# Designing a minibinder for 6-carboxy-5,6,7,8-tetrahydropterin synthase

The target was 6-carboxy-5,6,7,8-tetrahydropterin synthase from Elusimicrobiota.

Target sequence: MKKVYLTQCGQFAARHGHGGTLAEASHEHNFHYEITFHGPLNEEGYLIDFRVLQDFFTHKINTRLHHADLNSLFSNPTTETLAIWLFERVQAKFPFVYSVKVAEESDRWIEYRGEE

Starting binder: MSEEELERKMIEVKDFAEDIRWAMSSPGSVEEELAKMNVLEYLKQLIAYVERKIAMAREVLAKYPDDEELKEIIALAEEYLAAIKAVYEAKQ

Folding the sequences together gives this model.
């Protein structure tokens, strides 16, 4: 069985603070993500129906994250914890999730591959 | 289990509950959507994932044994797991 990697890219703007001493204003930051799936092709020749995937990211993921305060979603919103959180949210519907990569206005990416 | 670890697990359990509510409220039946996963490995991985989350929820419930919301989350997750297993068994 042939296997493929499928990467869904996305972006959102959200606020976060680390409970720091100088959070004078909670500004929105631009986040980028790449979520990669890995698995076999089905008999119709695809890994995941693109419309199902687009619907999930539009209505489940991006709606929850865009313009959100990340501190309301989890207690320690770092790029690392966001990557883990995203992986878990995706895995609940798409068990073939291979990795999540996240960057906050940066050329540096955090990658989580579901390893504990 | 530390207080920080317990809090993190509680947050994850509540996030997981929202995930399965979403998965189970999709158009069409849960069984029909799961049957579109025509690769048994997919269903097996999903079973393992849900079982891990149920175990986590029970671990948190052990610390808060009167938490009715946790009991409801576990019941919902058991329902989802049963649906996945039924589809998996039918495809074997």
């Amino acid at each position: 069985m042939k296997k493929v990697y499928l990467t869904q890219c996305g972006q959102f703007a959200a606020r976060h603070g680390h409970g720091g001493t100088l959070a004078e204003a909670s500004h929105e930051h631009n986040f980028h993500y790449e979520i990669t799936f890995h698995g076999p092709l089905n008999e119709e020749g695809y890994l995941i129906d693109f419309r199902v995937l687009q619907d999930f990211f539009t209505h489940k993921i991006n709606t929850r994250l865009h313009h959100a305060d990340l501190n309301s979603l989890f207690s320690n919103p770092t790029t690392e914890t966001l990557a883990i959180w995203l992986f878990e949210r995706v895995q609940a519907k798409f068990p073939f999730v291979y990795s999540v990569k996240v960057a906050e206005e940066s050329d540096r990416w955090i990658e989580y591959r579901g390893e504990e | 289990m530390s207080e920080e670890e317990l809090e993190r697990k509680m947050i994850e359990v509540k996030d997981f509950a929202e995930d399965i509510r979403w998965a189970m409220s999709s158009p069409g039946s849960v069984e029909e959507e799961l049957a579109k996963m025509n690769v048994l490995e997919y269903l097996k991985q999903l079973i393992a994932y849900v079982e891990r989350k149920i175990a986590m929820a029970r671990e948190v419930l052990a610390k808060y044994p009167d938490d009715e919301e946790l009991k409801e989350i576990i019941a919902l997750a058991e329902e989802y797991l049963a649906a996945i297993k039924a589809v998996y068994e039918a495809k074997q």

All structures and effects on binding described here were predicted by computer, and none was measured in an experiment.

## Around target E88, R89 and A92

The first mutant, E12->L in binder helix 1, had lower predicted affinity than the starting design, which served as the reference. E12 had formed a salt bridge with target R89 while lying near the like charge of target E88. Leucine made no lasting contact, so the bridge was probably worth more than the repulsion cost.

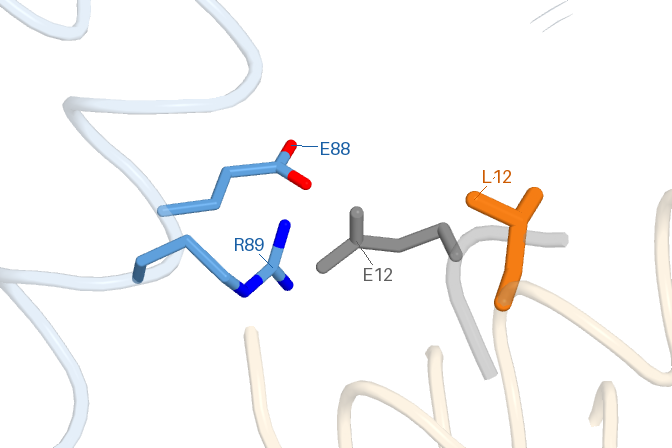
E12->L beside target E88 and R89, with the old side chain in gray, the new one in orange and target residues in blue. Only one of the repeated predictions is pictured each time, with dashes for its possible hydrogen bonds; only those that persist from model to model count as bonds in the text.

Q45->F in binder helix 3, combined with Y80->I in helix 4, was predicted to diminish binding greatly. Q45 had rested against target P95, and Y80 had grazed target A92. The mutant could not be placed reliably on the target, and neither change could be singled out.

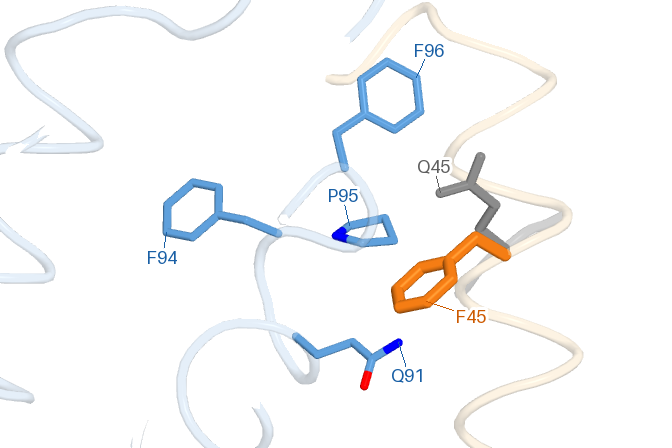
Q45->F, overlaid on the reference pose, with target Q91, F94, P95 and F96.

With K53->Y in binder helix 3, predicted affinity was far lower. The lysine had paired with target E88, a salt bridge that neutral tyrosine cannot make, and the binding mode became uncertain.

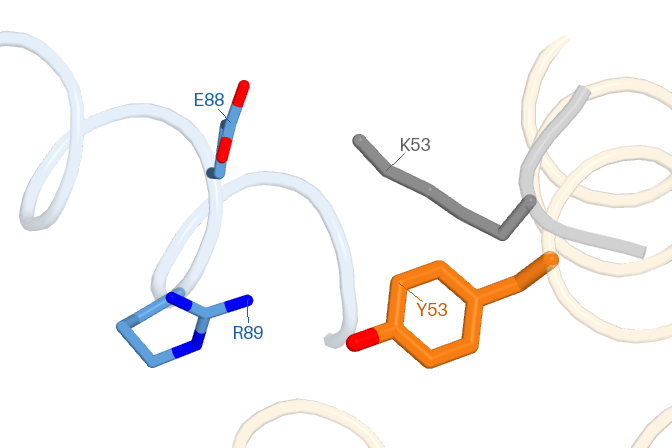
K53->Y near target E88 and R89.

Changing Y49->P and K53->F together in binder helix 3 also lowered predicted affinity sharply. Y49 had hydrogen-bonded to the side chain and backbone of target E88 and lain against target Q91 and A92. No dependable pose emerged. Proline may have disrupted the helix, but the K53 salt bridge was removed at the same time.

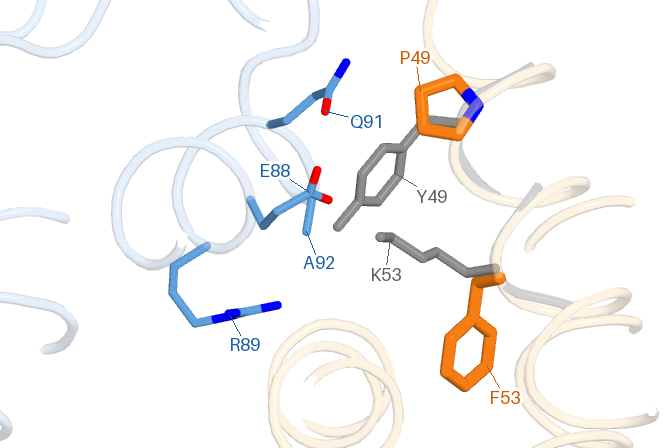
Y49->P and K53->F, overlaid on the reference pose, with target E88, R89, Q91 and A92.

Y80->N, on its own in binder helix 4, was predicted to diminish binding. The mutant's placement was uncertain, which the tyrosine's faint contact with target A92 hardly explained. The ring may have helped support the binder's own fold.

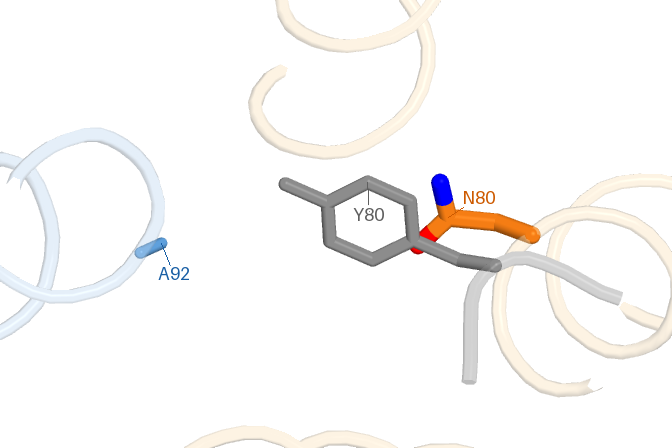
Y80->N beside target A92.

The charge reversal K53->E gave much lower predicted affinity. It replaced the binder's partner for target E88 with a like charge, and no convincing complex was found. Together with the tyrosine mutant, this suggested a need for positive charge here.

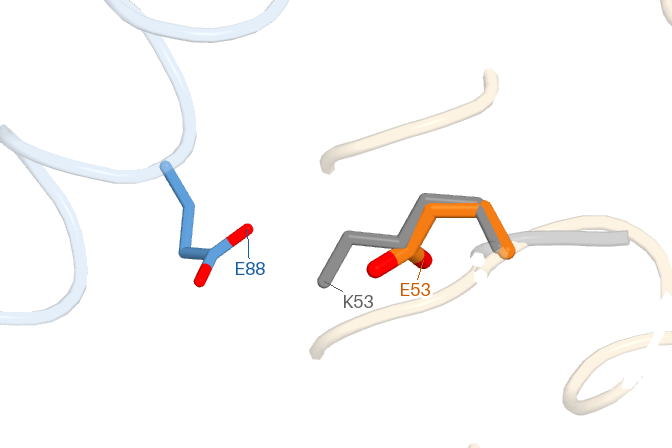
K53->E, overlaid on the reference pose, with target E88.

## The target loops near F96 and the charges around R89

Predicted affinity was lower for E41->R in binder helix 3. The glutamate had no persistent target contact and the mutant had no reliable pose, so the contacts left this result unexplained.

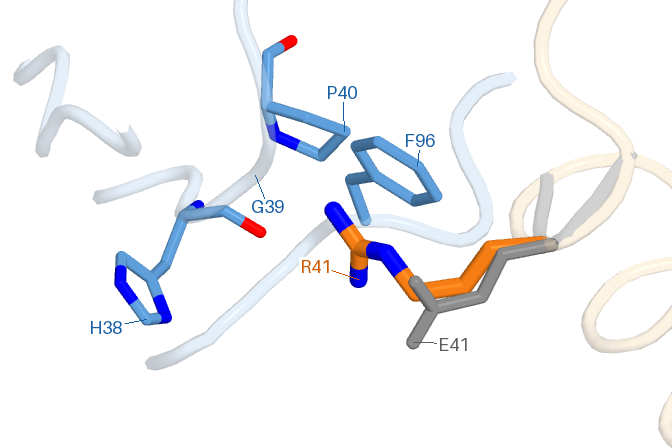
E41->R, overlaid on the reference pose, with target H38, G39, P40 and F96.

A mutant carrying D19->E in binder helix 1 and Y42->F in helix 3 was predicted to bind far more weakly. D19 had formed salt bridges with target K60 and R89 and nestled against R89 and A92, while Y42 had leaned on target L47 and F96. Although both changes were chemically conservative, the pose became uncertain.

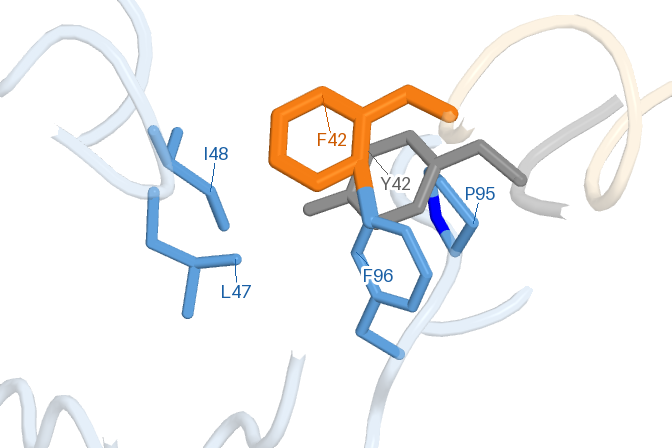
Y42->F with target L47, I48, P95 and F96.

Y42->V with K53->N, both in binder helix 3, was predicted to diminish binding severely. These changes removed the ring beside target L47 and F96 and the charge facing target E88, leaving no trustworthy pose. Given the earlier K53 mutants, losing that salt bridge may have been enough.

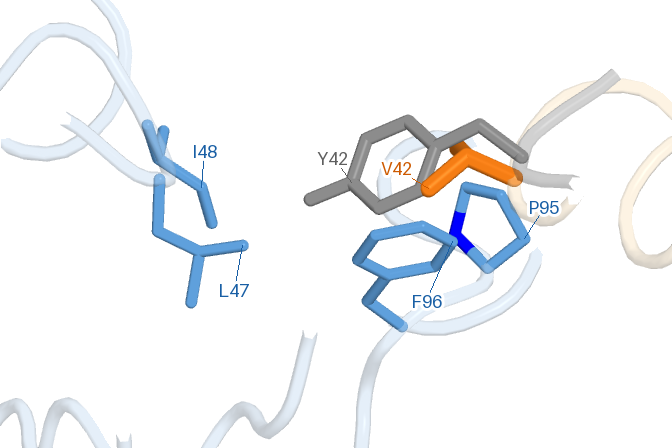
Y42->V, overlaid on the reference pose, with target L47, I48, P95 and F96.

For D19->E alone, predicted affinity was far lower. Glutamate kept the charge but added a methylene group, and the binder no longer docked convincingly. The site between target K60 and R89 seemed to require aspartate's shorter reach. This change could also have accounted for the loss when it was paired with Y42->F.

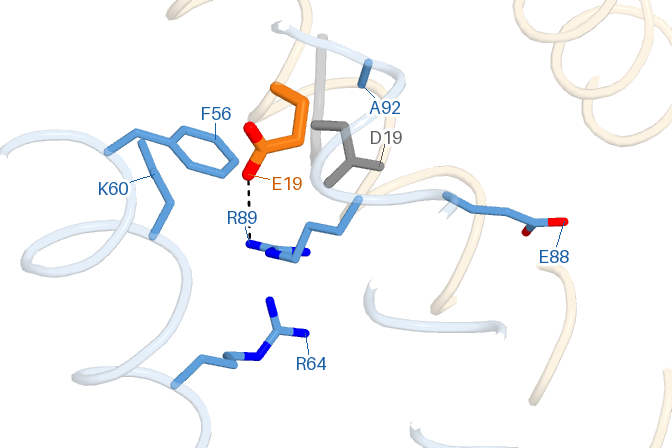
D19->E among target F56, K60, R64, E88, R89 and A92.

## Along binder helices 1 and 3

I11->K in helix 1, together with Y49->F in helix 3, was predicted to boost binding, and this mutant became the reference. Where I11 had made no steady contact, K11 brushed target N71, S72 and L73. F49 gave up the tyrosine's hydrogen bonds but lay against target E88, Q91 and A92, suggesting that the hydroxyl was dispensable.

Elsewhere, binder W22 gained contact with target D55, and binder Y80 hydrogen-bonded to the backbone of target A92. Binder D15 lost its salt bridge with target R89, and binder Y42 its contact with target L47. The gain could not be assigned to either change alone.

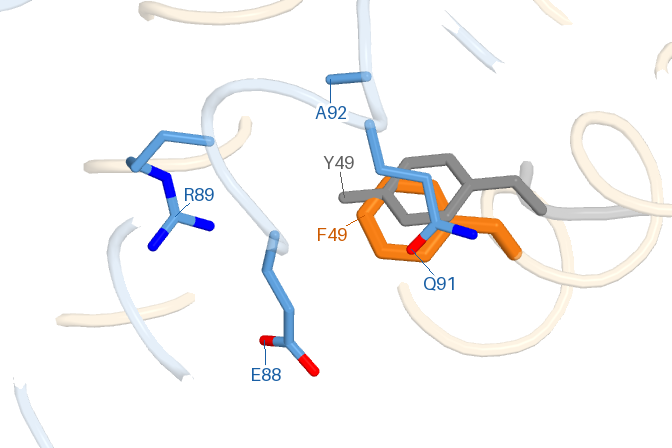
Y49->F with target E88, R89, Q91 and A92.

L40->P in binder helix 3 left predicted affinity essentially unchanged and was not kept. Neither residue engaged the target consistently, and proline may have been tolerated because the position lies at the start of the helix.

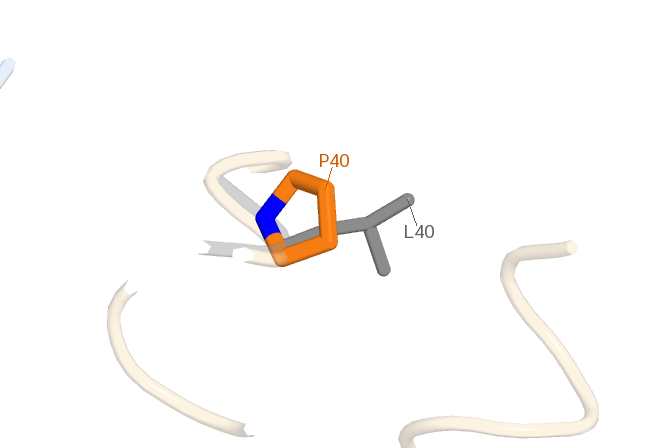
L40->P, with no target residue near enough to show.

Predicted affinity was higher with D15->N in binder helix 1. The aspartate had formed a salt bridge with target R64 and a hydrogen bond with target W85. Asparagine instead hydrogen-bonded to R64 and the backbone of target L73, while still resting against target W85 and R89. Unlike a carboxylate, its amide can donate hydrogen bonds, which may have suited this spot.

Binder K11 also gained a hydrogen bond to the backbone of target N71 and contact with target F74, and binder E18 settled against R64. This mutant became the reference.

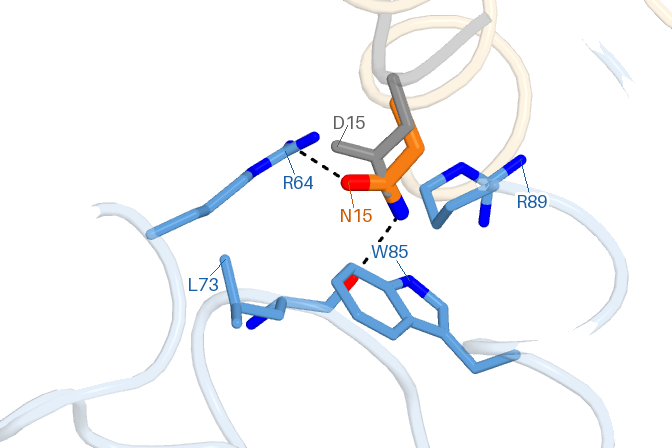
D15->N with target R64, L73, W85 and R89.

D19->Q was predicted to diminish binding greatly. The binder shifted, and the glutamine hydrogen-bonded to target Q91 and the backbone of target E88 in place of the salt bridges to K60 and R89. Binder K11 lost its hold on target N71 and F74. Both replacements at position 19 were longer than aspartate, again pointing to length, and this one lacked the charge too.

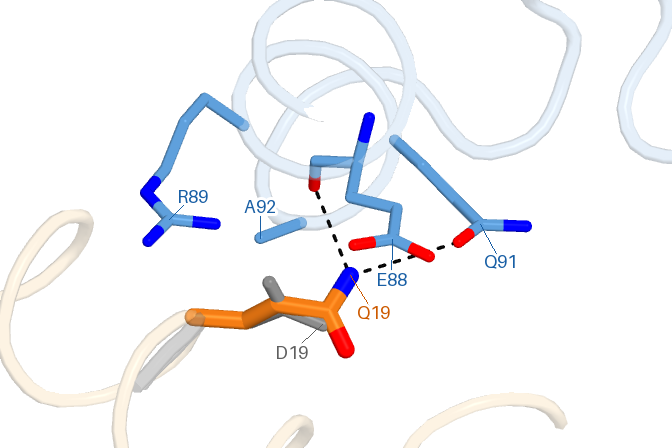
D19->Q with target E88, R89, Q91 and A92, the old binder overlaid on the new pose.

## Target surfaces at A92, H59 and F96

Binder F49->V had lower predicted affinity. The ring had covered target E88, Q91 and A92, whereas valine reached only Q91. Binder F16 picked up contact with A92, but binder L46 lost it, and binder V39 parted from target P40. Valine was probably too small for this surface.

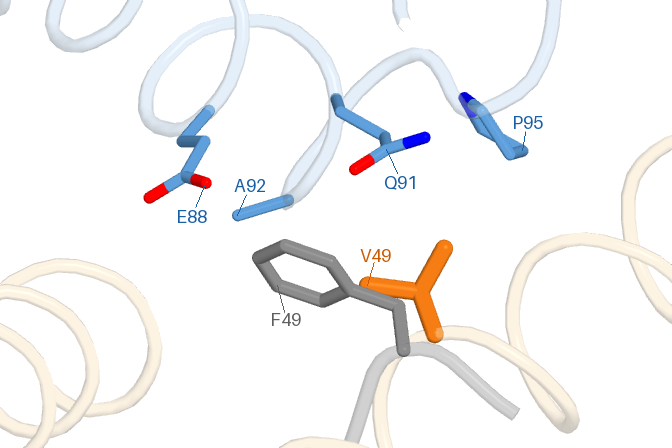
F49->V with target E88, Q91, A92 and P95.

W22->L in binder helix 1 lowered predicted affinity by a wide margin. Tryptophan had spread across target D55, F56, H59 and K60, and leucine retained only K60. The links from binder E12 to target R89 and from binder N15 to target R64 also disappeared. New salt bridges elsewhere did not compensate, suggesting that the broad indole ring anchored the helix.

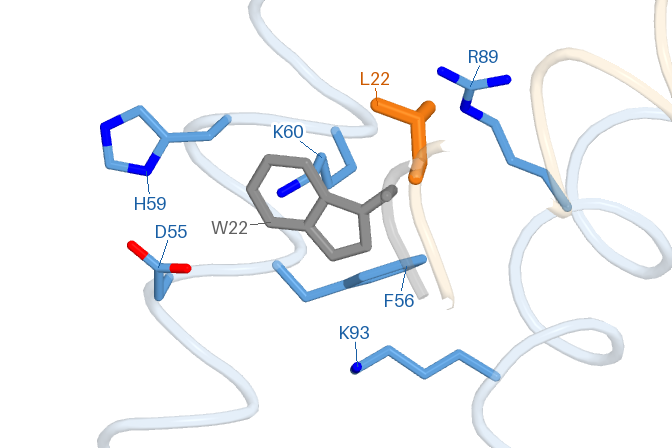
W22->L with target D55, F56, H59, K60, R89 and K93.

Y42->G in binder helix 3 was predicted to boost binding and was kept. In the reference, the tyrosine had hydrogen-bonded to the backbone of target H38 and pressed against target P40 and F96. Glycine only skimmed target P95 and F96, but its neighbors rearranged. Binder E33 formed a salt bridge with target K93, binder M37 exchanged target P95 for V52, and binder V39 met target N42.

Although binder R8 lost contact with target S75, removing the ring may have let this region seat better overall. The earlier phenylalanine and valine mutants did not contradict this, since each carried a second change at a sensitive position.

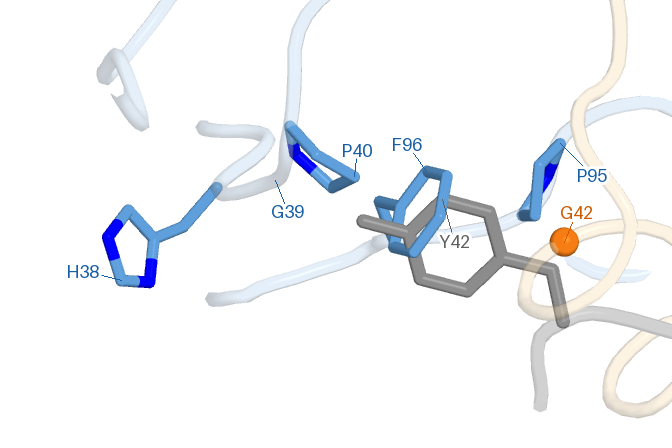
Y42->G with target H38, G39, P40, P95 and F96.

## The interface as a whole

The best design carried I11->K, D15->N, Y42->G and Y49->F. Its predicted affinity was far higher than that of the starting design, and its interface was modelled with confidence.

Final binder: MSEEELERKMKEVKNFAEDIRWAMSSPGSVEEELAKMNVLEGLKQLIAFVERKIAMAREVLAKYPDDEELKEIIALAEEYLAAIKAVYEAKQ

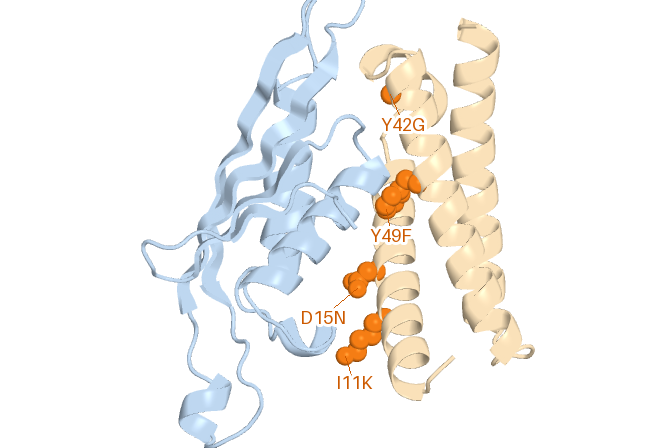
The final complex, with the target in pale blue, the binder in pale orange and the changed side chains as orange spheres.

The predictions favored a binder that matched the target's charges precisely: a short acid at binder position 19 between target K60 and R89, glutamate at 12 for R89, and lysine at 53 for target E88. At binder position 15, they preferred a neutral amide linking target R64 to the L73 backbone. Lysine at 11 reached target N71 and F74, though it was never tested alone.

They also favored aromatic rings at binder position 22, over target D55, F56, H59 and K60, and at 49, over target E88, Q91 and A92. At 42, near target P95 and F96, glycine was preferred to tyrosine.

The changes to avoid, on these predictions, were lengthening D19, removing the charge of E12 or K53, and shrinking W22 or F49. Binder Y80 and E41 were also best left in place, despite having little or no target contact at the start.